# Minibinder mutations at a basic, aromatic site on UPF0310 protein NCTC10437_00062

This site on the bacterial UPF0310 protein NCTC10437_00062 mixes exposed aromatic rings with arginines and lysines, spread over helices, strands and loops. A binder has to cover the nonpolar surface while leaving the charges beside it paired or in contact with water.

Target sequence: MTNWINTVSRDHVERGVRGRFTQANHGKPHMLRKMERGDWIVFYSPRTVYPDGPALQAFTAIGRIVDDEPYPADISSESPLWRRNVDFLDCVETPIRPLLPDLDFIEDKARWGYKFRFGVFRIDDHDLEVIRAAMVAGVAQASAPS

Starting minibinder, 88 residues: SRRERLIEILEKALDIVENDPDADLWQANYYYKGTWILIEIDVKDKVYSVAFYSDPDDDDVEKNKPEPVSREEAIEILKKALEKLKSE

Backbone model:
């Protein structure tokens, strides 16, 4: 079982959450093929709106891969966008900066952003736990009775 | 040293490309003397990307993903970079 980060603007993450899917690498299938059922996937959003929206720099969603292979969003397309199905957890949007000291995949704290240029990459269980715990802790506060 | 670390990274990448026909996804990133180095090797899926960016500060990662090259081009790029570093 592997843990993934997928770098996607918030607006595209929100569409995926509504549709219970993810795309990667502008709709390409090759990284999605590496994901297995049960893998964790965390979404990092550098900005609010692709391609020119304001900076955000936050983790915006987290879930589990629940299918076995990529599928085309539109089978009739010559160049279909490829997807995997995701069971998204309840979570809150969580800025990355407070977490940087605790994230081992961030080897250079001064240049922390360049890792995300891969788009999609693996993280270890420690880094997943740091992110997941922060995103889930915020749910408890956000769910306070009105 | 940072130079020695970059040599280690490039040597690892070259070894994977030349000698590991079943290698899965391997990724490395490193900053060296104003150049941002991004390497993504996946021998099993035939994806070879070795990129050097001279201006790492301007980038939206969604727009500036490395473009893949052939296996032979990747080997040539890695060997040339190693030769240059070792002659410094």
């Amino acid at each position: 079982m592997t843990n993934w980060i997928n770098t996607v603007s918030r607006d595209h993450v929100e569409r995926g959450v509504r549709g219970r899917f993810t795309q990667a690498n502008h709709g390409k299938p090759h990284m999605l093929r590496k994901m297995e059922r049960g893998d964790w996937i965390v979404f990092y959003s550098p900005r609010t709106v692709y391609p020119d929206g304001p900076a955000l720099q936050a983790f915006t969603a987290i879930g589990r891969i629940v299918d076995d292979e990529p599928y085309p969003a539109d089978i009739s397309s010559e160049s279909p966008l490829w997807r995997r199905n995701v069971d998204f957890l309840d979570c809150v949007e969580t800025p990355i900066r407070p977490l940087l000291p605790d994230l081992d995949f961030i080897e250079d704290k001064a240049r922390w952003g360049y890792k995300f240029r891969f788009g999609v990459f693996r993280i270890d269980d420690h880094d997943l736990e740091v992110i997941r715990a922060a995103m889930v802790a915020g749910v408890a506060q956000a769910s306070a009775p009105s | 040293s940072r130079r020695e670390r970059l040599i280690e990274i490039l040597e690892k990448a070259l070894d994977i490309v030349e000698n590991d026909p079943d290698a899965d996804l391997w990724q490395a990133n490193y900053y060296y003397k104003g150049t941002w180095i991004l390497i993504e090797i996946d021998v099993k899926d035939k994806v070879y990307s070795v990129a050097f960016y001279s201006d790492p500060d301007d980038d939206d990662v969604e727009k500036n993903k490395p473009e893949p090259v052939s296996r032979e081009e990747a080997i040539e790029i890695l060997k040339k970079a190693l030769e240059k570093l070792k002659s410094e």

All structures and binding effects here come from computational prediction, not laboratory measurement. Each mutant is made from, and compared with, the best design so far, called the template.

## E62D

Binder loop residue E62 hydrogen-bonds to the side chain and backbone of target S9 and rests against target Y50. Shortening it to aspartate likely leaves complex formation about unaffected. D62 gives up those contacts and only grazes target T7, which suggests that the S9 bonds contribute little here. The template keeps E62.

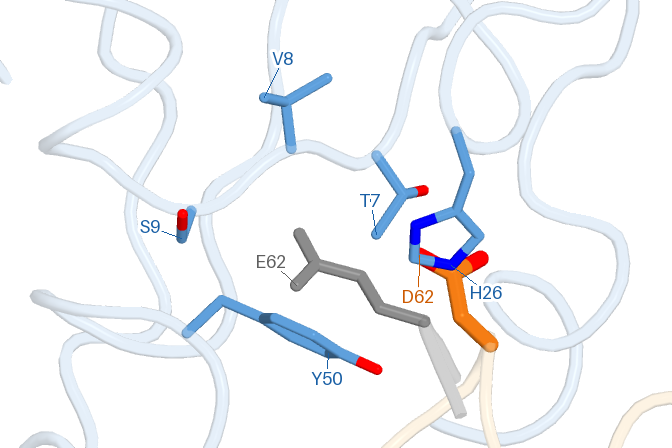
E62D near target T7, V8, S9, H26 and Y50, with the old side chain gray, the new one orange and target residues blue. Dashes in these pictures mark polar contacts in a single prediction; a bond that most other predictions lack is treated as absent in the text.

## D58Y

In the same binder loop, D58 makes only glancing contact with target R117. The model suggests that D58Y leaves affinity roughly where it was. Y58 hydrogen-bonds to R117 through its own backbone, an interaction that needs no aromatic ring, so the larger side chain may add little. The mutation is not kept.

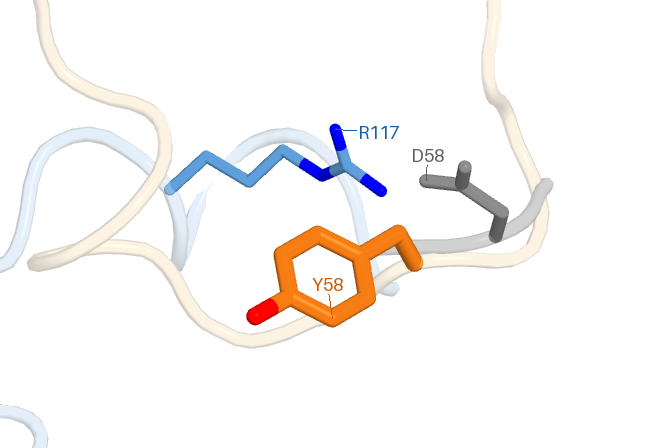
D58Y beside target R117.

## L38G

L38, on the binder's second strand, lies against target R117 and F118. For L38G, which removes the side chain, the prediction is near parity in affinity. G38 retains just a trace of contact with F118, and the contacts do not explain why the lost packing costs so little. L38 stays.

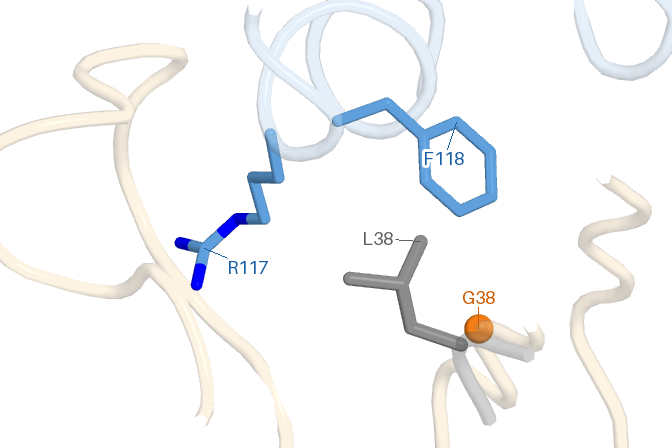
L38G opposite target R117 and F118.

## L25Y

Binder loop residue L25 nestles against target M31 and K34, and its backbone hydrogen-bonds to target R122. The L25Y substitution is predicted to reduce affinity greatly. The mutant cannot be placed on the target with confidence, so its contacts are unknown. A rigid phenol ring may be too bulky for the space that leucine occupies. The template is unchanged.

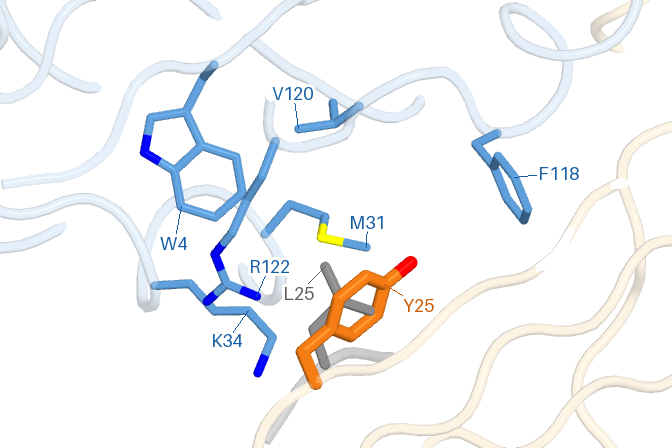
L25Y laid onto the template's pose, among target W4, M31, K34, F118, V120 and R122.

## Y30E

Y30, on the binder's first strand, has no persistent contact with the target. Replacing it with glutamate likely disfavors complex formation strongly. No reliable bound arrangement emerges, so contacts cannot account for the result. An added negative charge might destabilize the sheet of this already acidic binder or repel acidic target residues nearby. Y30 is retained.

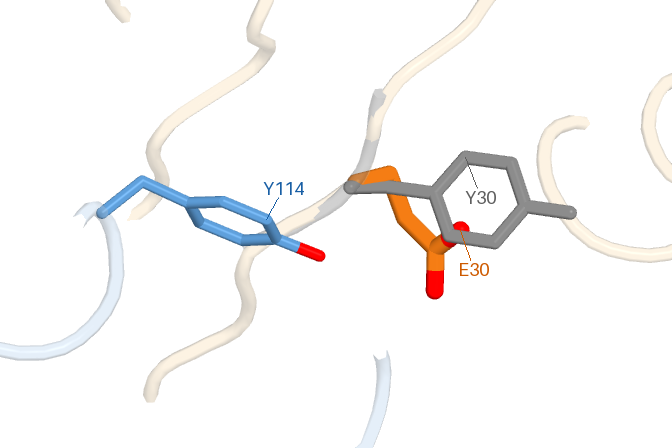
Y30E superimposed on the template's pose, near target Y114.

## K65R

Binder loop residue K65 only brushes target N25, R117 and F118. The model suggests that K65R leaves affinity higher than before. R65 hydrogen-bonds to the backbone of target T7 and lies against target G119. Elsewhere, binder L25 gains packing with target R122, while target R117 gains packing with binder Y53 and a salt bridge with binder D58. The guanidinium group, with its longer reach and extra hydrogen-bond donors, may anchor the loop and settle the wider interface. This mutant becomes the template.

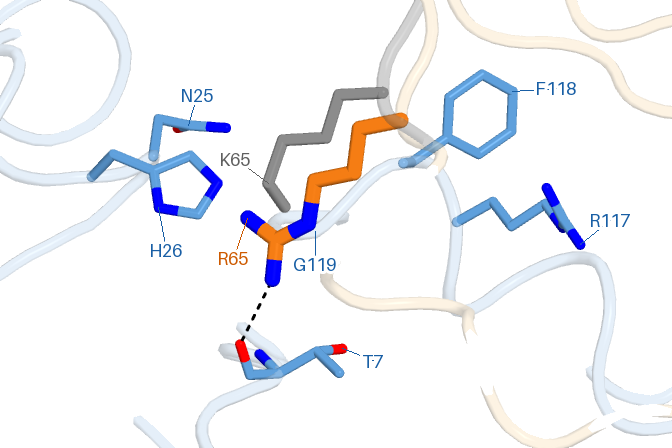
K65R among target T7, N25, H26, R117, F118 and G119.

## V61T

In the new template, binder loop residue V61 touches target P46, F116 and R117. V61T swaps a methyl group for a hydroxyl and gives a predicted gain in affinity. T61 stays against F116 and R117 but leaves P46. No new contact explains the gain, though a similarly shaped, more polar side chain may suit the surroundings of R117. V61T is carried forward with K65R.

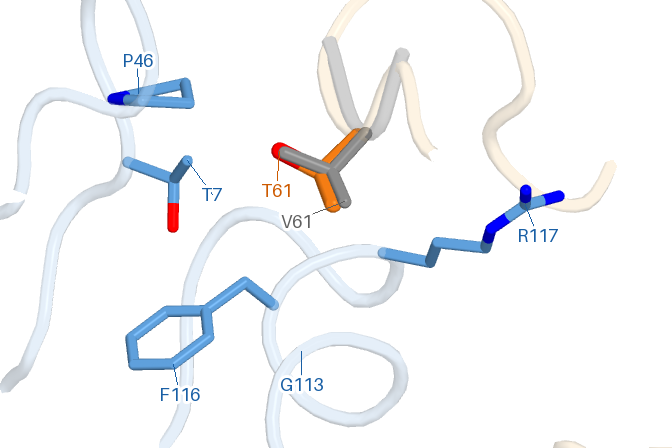
V61T with target T7, P46, G113, F116 and R117.

## E62D on the K65R/V61T template

Binder E62 now lies against target V8, S9, P46 and Y50, hydrogen-bonds to S9, and bonds through its backbone to target H26. Here the E62D substitution is predicted to be about neutral for affinity. D62 touches target P46, R47 and Y50 and forms a salt bridge with R47, as does binder D60. Binder R65 meanwhile loses its contacts with target N25 and G119. The new charge pairs plausibly offset the losses, and E62 stays.

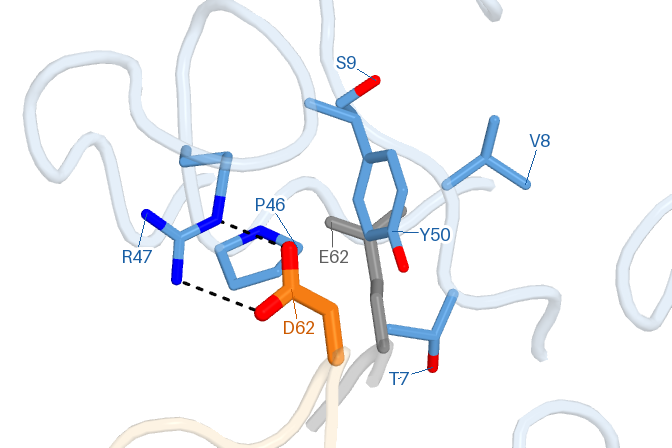
E62D with target T7, V8, S9, P46, R47 and Y50.

## V47N

V47, on the binder's third strand, leans on target H30. V47N likely makes little difference to complex formation. N47 hydrogen-bonds to H30, while binder E62 loses contact with target P46 and binder R65 loses its bond to target N25. Histidine can take either a nonpolar neighbor or a hydrogen-bond partner, so the exchange may be an even one. The template keeps valine.

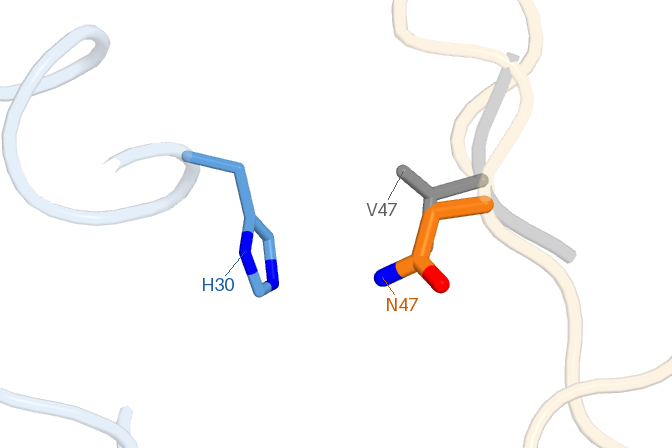
V47N next to target H30.

## L25Y on the K65R/V61T template

In this template, binder L25 sits among target W4, M31, K34 and R122, with its backbone bonded to R122. The model suggests that L25Y leaves affinity far lower than before. Y25 holds on to M31 and K34 alone. Binder D24 loses its salt bridge with target K34, and binder Q27 leaves target V120 and F121, bonding to target K115 instead. The larger ring seems to push this whole stretch out of position. L25 is retained.

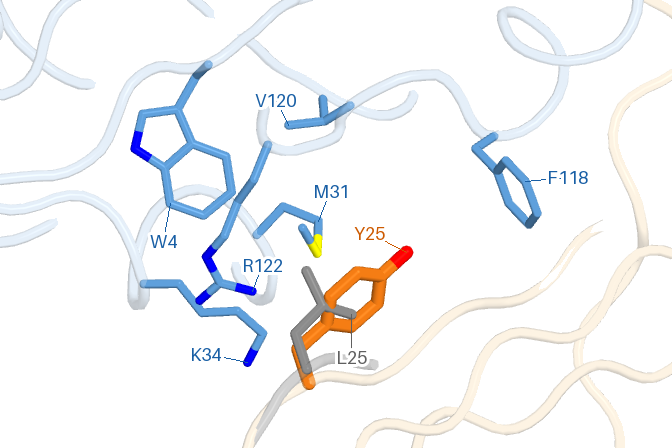
L25Y surrounded by target W4, M31, K34, F118, V120 and R122.

## R65E

Binder R65 hydrogen-bonds to target N25 and the backbone of target T7, and lies along target R117 and G119. Reversing its charge with R65E brings a large predicted loss of affinity. E65 keeps only the N25 bond, although binder E62 gains a salt bridge with target R47. Glutamate is shorter and cannot donate a hydrogen bond to a backbone carbonyl, which probably costs the loop its anchor. R65 stays.

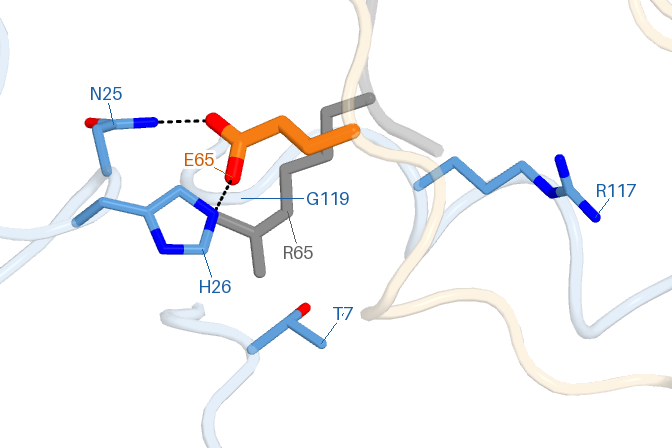
R65E near target T7, N25, H26, R117 and G119.

## Y53F

Y53, on the binder's third strand, rests against target R117. The Y53F substitution removes its hydroxyl and is computed to be roughly neutral for affinity. F53 touches both R117 and target Y114, and binder D57 picks up contacts with target R111, G113 and Y114. The ring appears to supply the packing with or without the hydroxyl, and the added contacts bring no clear benefit. The mutation is not kept.

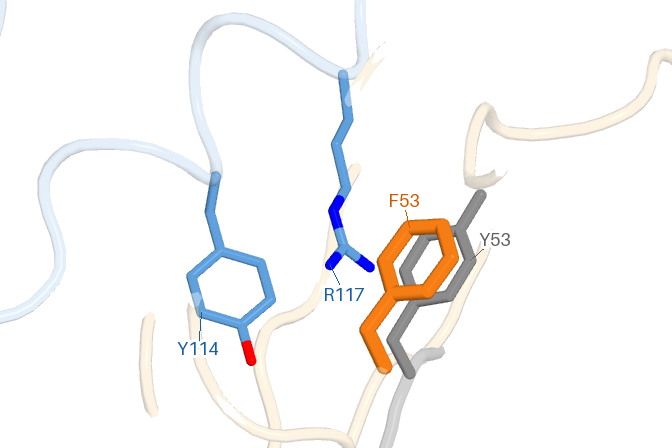
Y53F beside target Y114 and R117.

## I39D

I39, on the binder's second strand, scarcely reaches target F118. I39D likely disfavors complex formation by a wide margin. The prediction yields no dependable placement of this mutant. Because side chains alternate sides along a strand, and binder L38 and E40 face the target, I39 probably points into the binder's core, where a charge could disrupt the fold. The template keeps isoleucine.

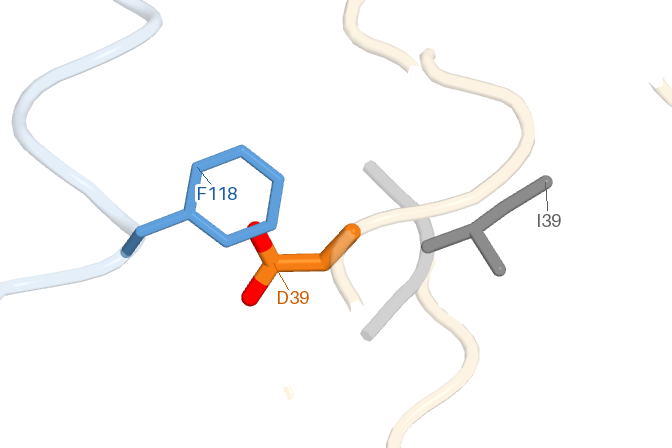
I39D overlaid on the template's pose, with target F118.

## Y30R

Binder Y30 still has no lasting partner on the target from its place on the first strand. The model suggests that Y30R leaves affinity about where it was. R30 forms a salt bridge with target E107, perhaps too exposed to water to add much. Set beside Y30E, this suggests that the ring is dispensable and that the position tolerates positive charge better than negative. The template is unchanged.

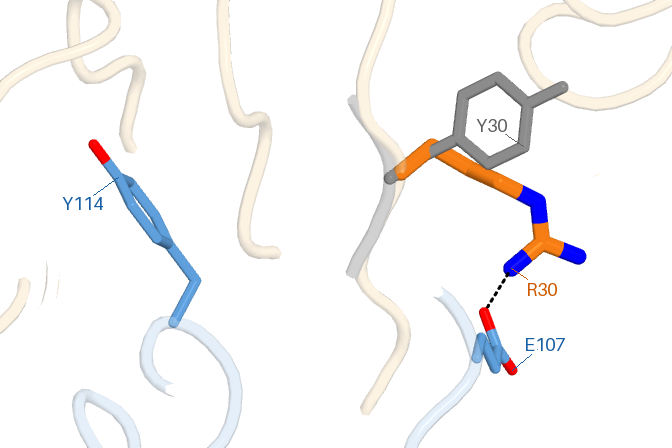
Y30R with target E107 and Y114.

## T61F

Binder loop residue T61 sits against target F116 and R117. For T61F, the prediction is a loss of affinity. F61 touches only R117, and its binder neighbor E62 no longer packs against target V8 and S9. Since valine and threonine both reach F116 and R117, the ring is probably too large for this spot and shifts the loop. T61 stays.

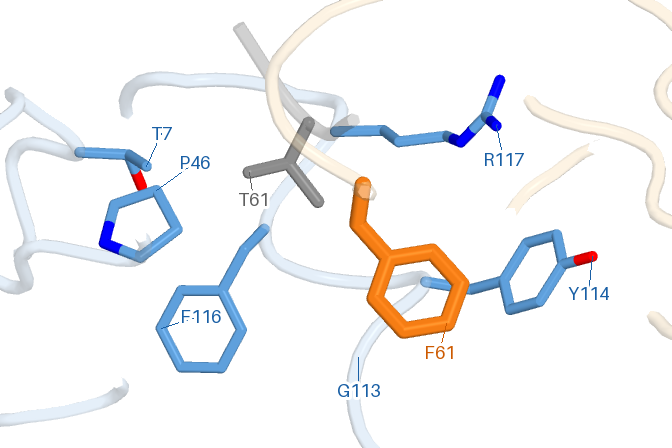
T61F among target T7, P46, G113, Y114, F116 and R117.

## W36S

W36, on the binder's second strand, spreads over target D108, R111 and Y114. The W36S substitution is predicted to enhance affinity. S36 touches only Y114, but binder L38 now reaches Y114 too, and binder D57 bonds to the backbone of target G113. Binder T61 loses contact with target F116, and binder E62 with target V8 and the backbone of target S9. Removing the bulky indole may let the sheet sit better against this helical part of the target, though the mixed contact changes leave that uncertain. W36S is kept.

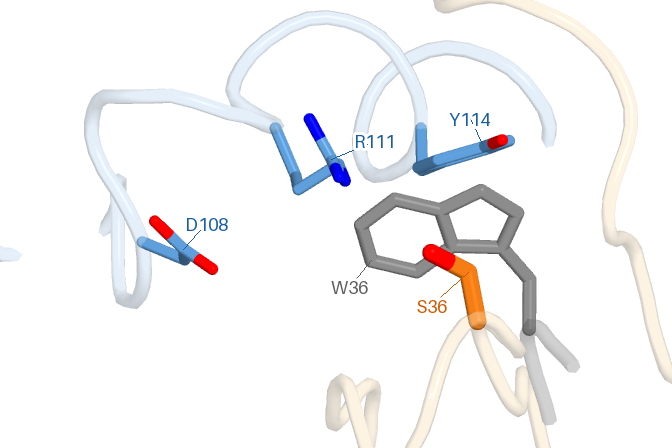
W36S facing target D108, R111 and Y114.

## K65R, V61T and W36S together

The best design of the series carries these three mutations. It ranks far above the starting design in predicted binding, and its interface is modelled with confidence.

Final sequence: SRRERLIEILEKALDIVENDPDADLWQANYYYKGTSILIEIDVKDKVYSVAFYSDPDDDDTEKNRPEPVSREEAIEILKKALEKLKSE

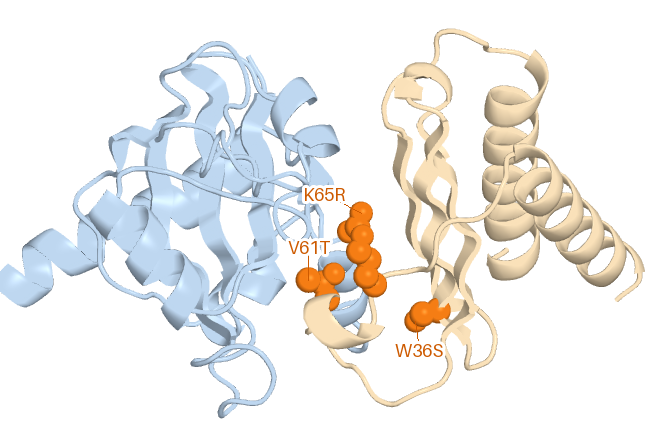
The whole final complex, with the target pale blue, the binder pale orange and the side chains that differ from the start as orange spheres.

## What this target wants from a binder

The predictions favor a sheet that covers target Y114, R117 and F118, flanked by acidic side chains. In the final model, binder Q27, N29, L38, E40 and Y53 provide most of that cover. Binder D24, D42 and D45 pair with target K34, binder D55 with target R117, and binder D60 with target R47, although no mutant tests these acids directly.

The clearest predicted preferences on the binder are leucine at 25, fitted against target M31 and K34, and arginine at 65, which in the final model bonds to target N25 and the backbone of target F118. Small polar side chains are favored at 61 and 36: threonine beside target R117 and serine beside target Y114. Binder positions 38, 47, 53, 58 and 62 tolerate the replacements tried, so a visible contact does not always mean an important one.

The predictions argue against tyrosine at binder position 25, phenylalanine at 61 and tryptophan at 36. They also strongly disfavor the acidic replacements at 30, 39 and 65, despite the site's many positive charges. Position 39 is best left hydrophobic, probably to support the binder's own fold.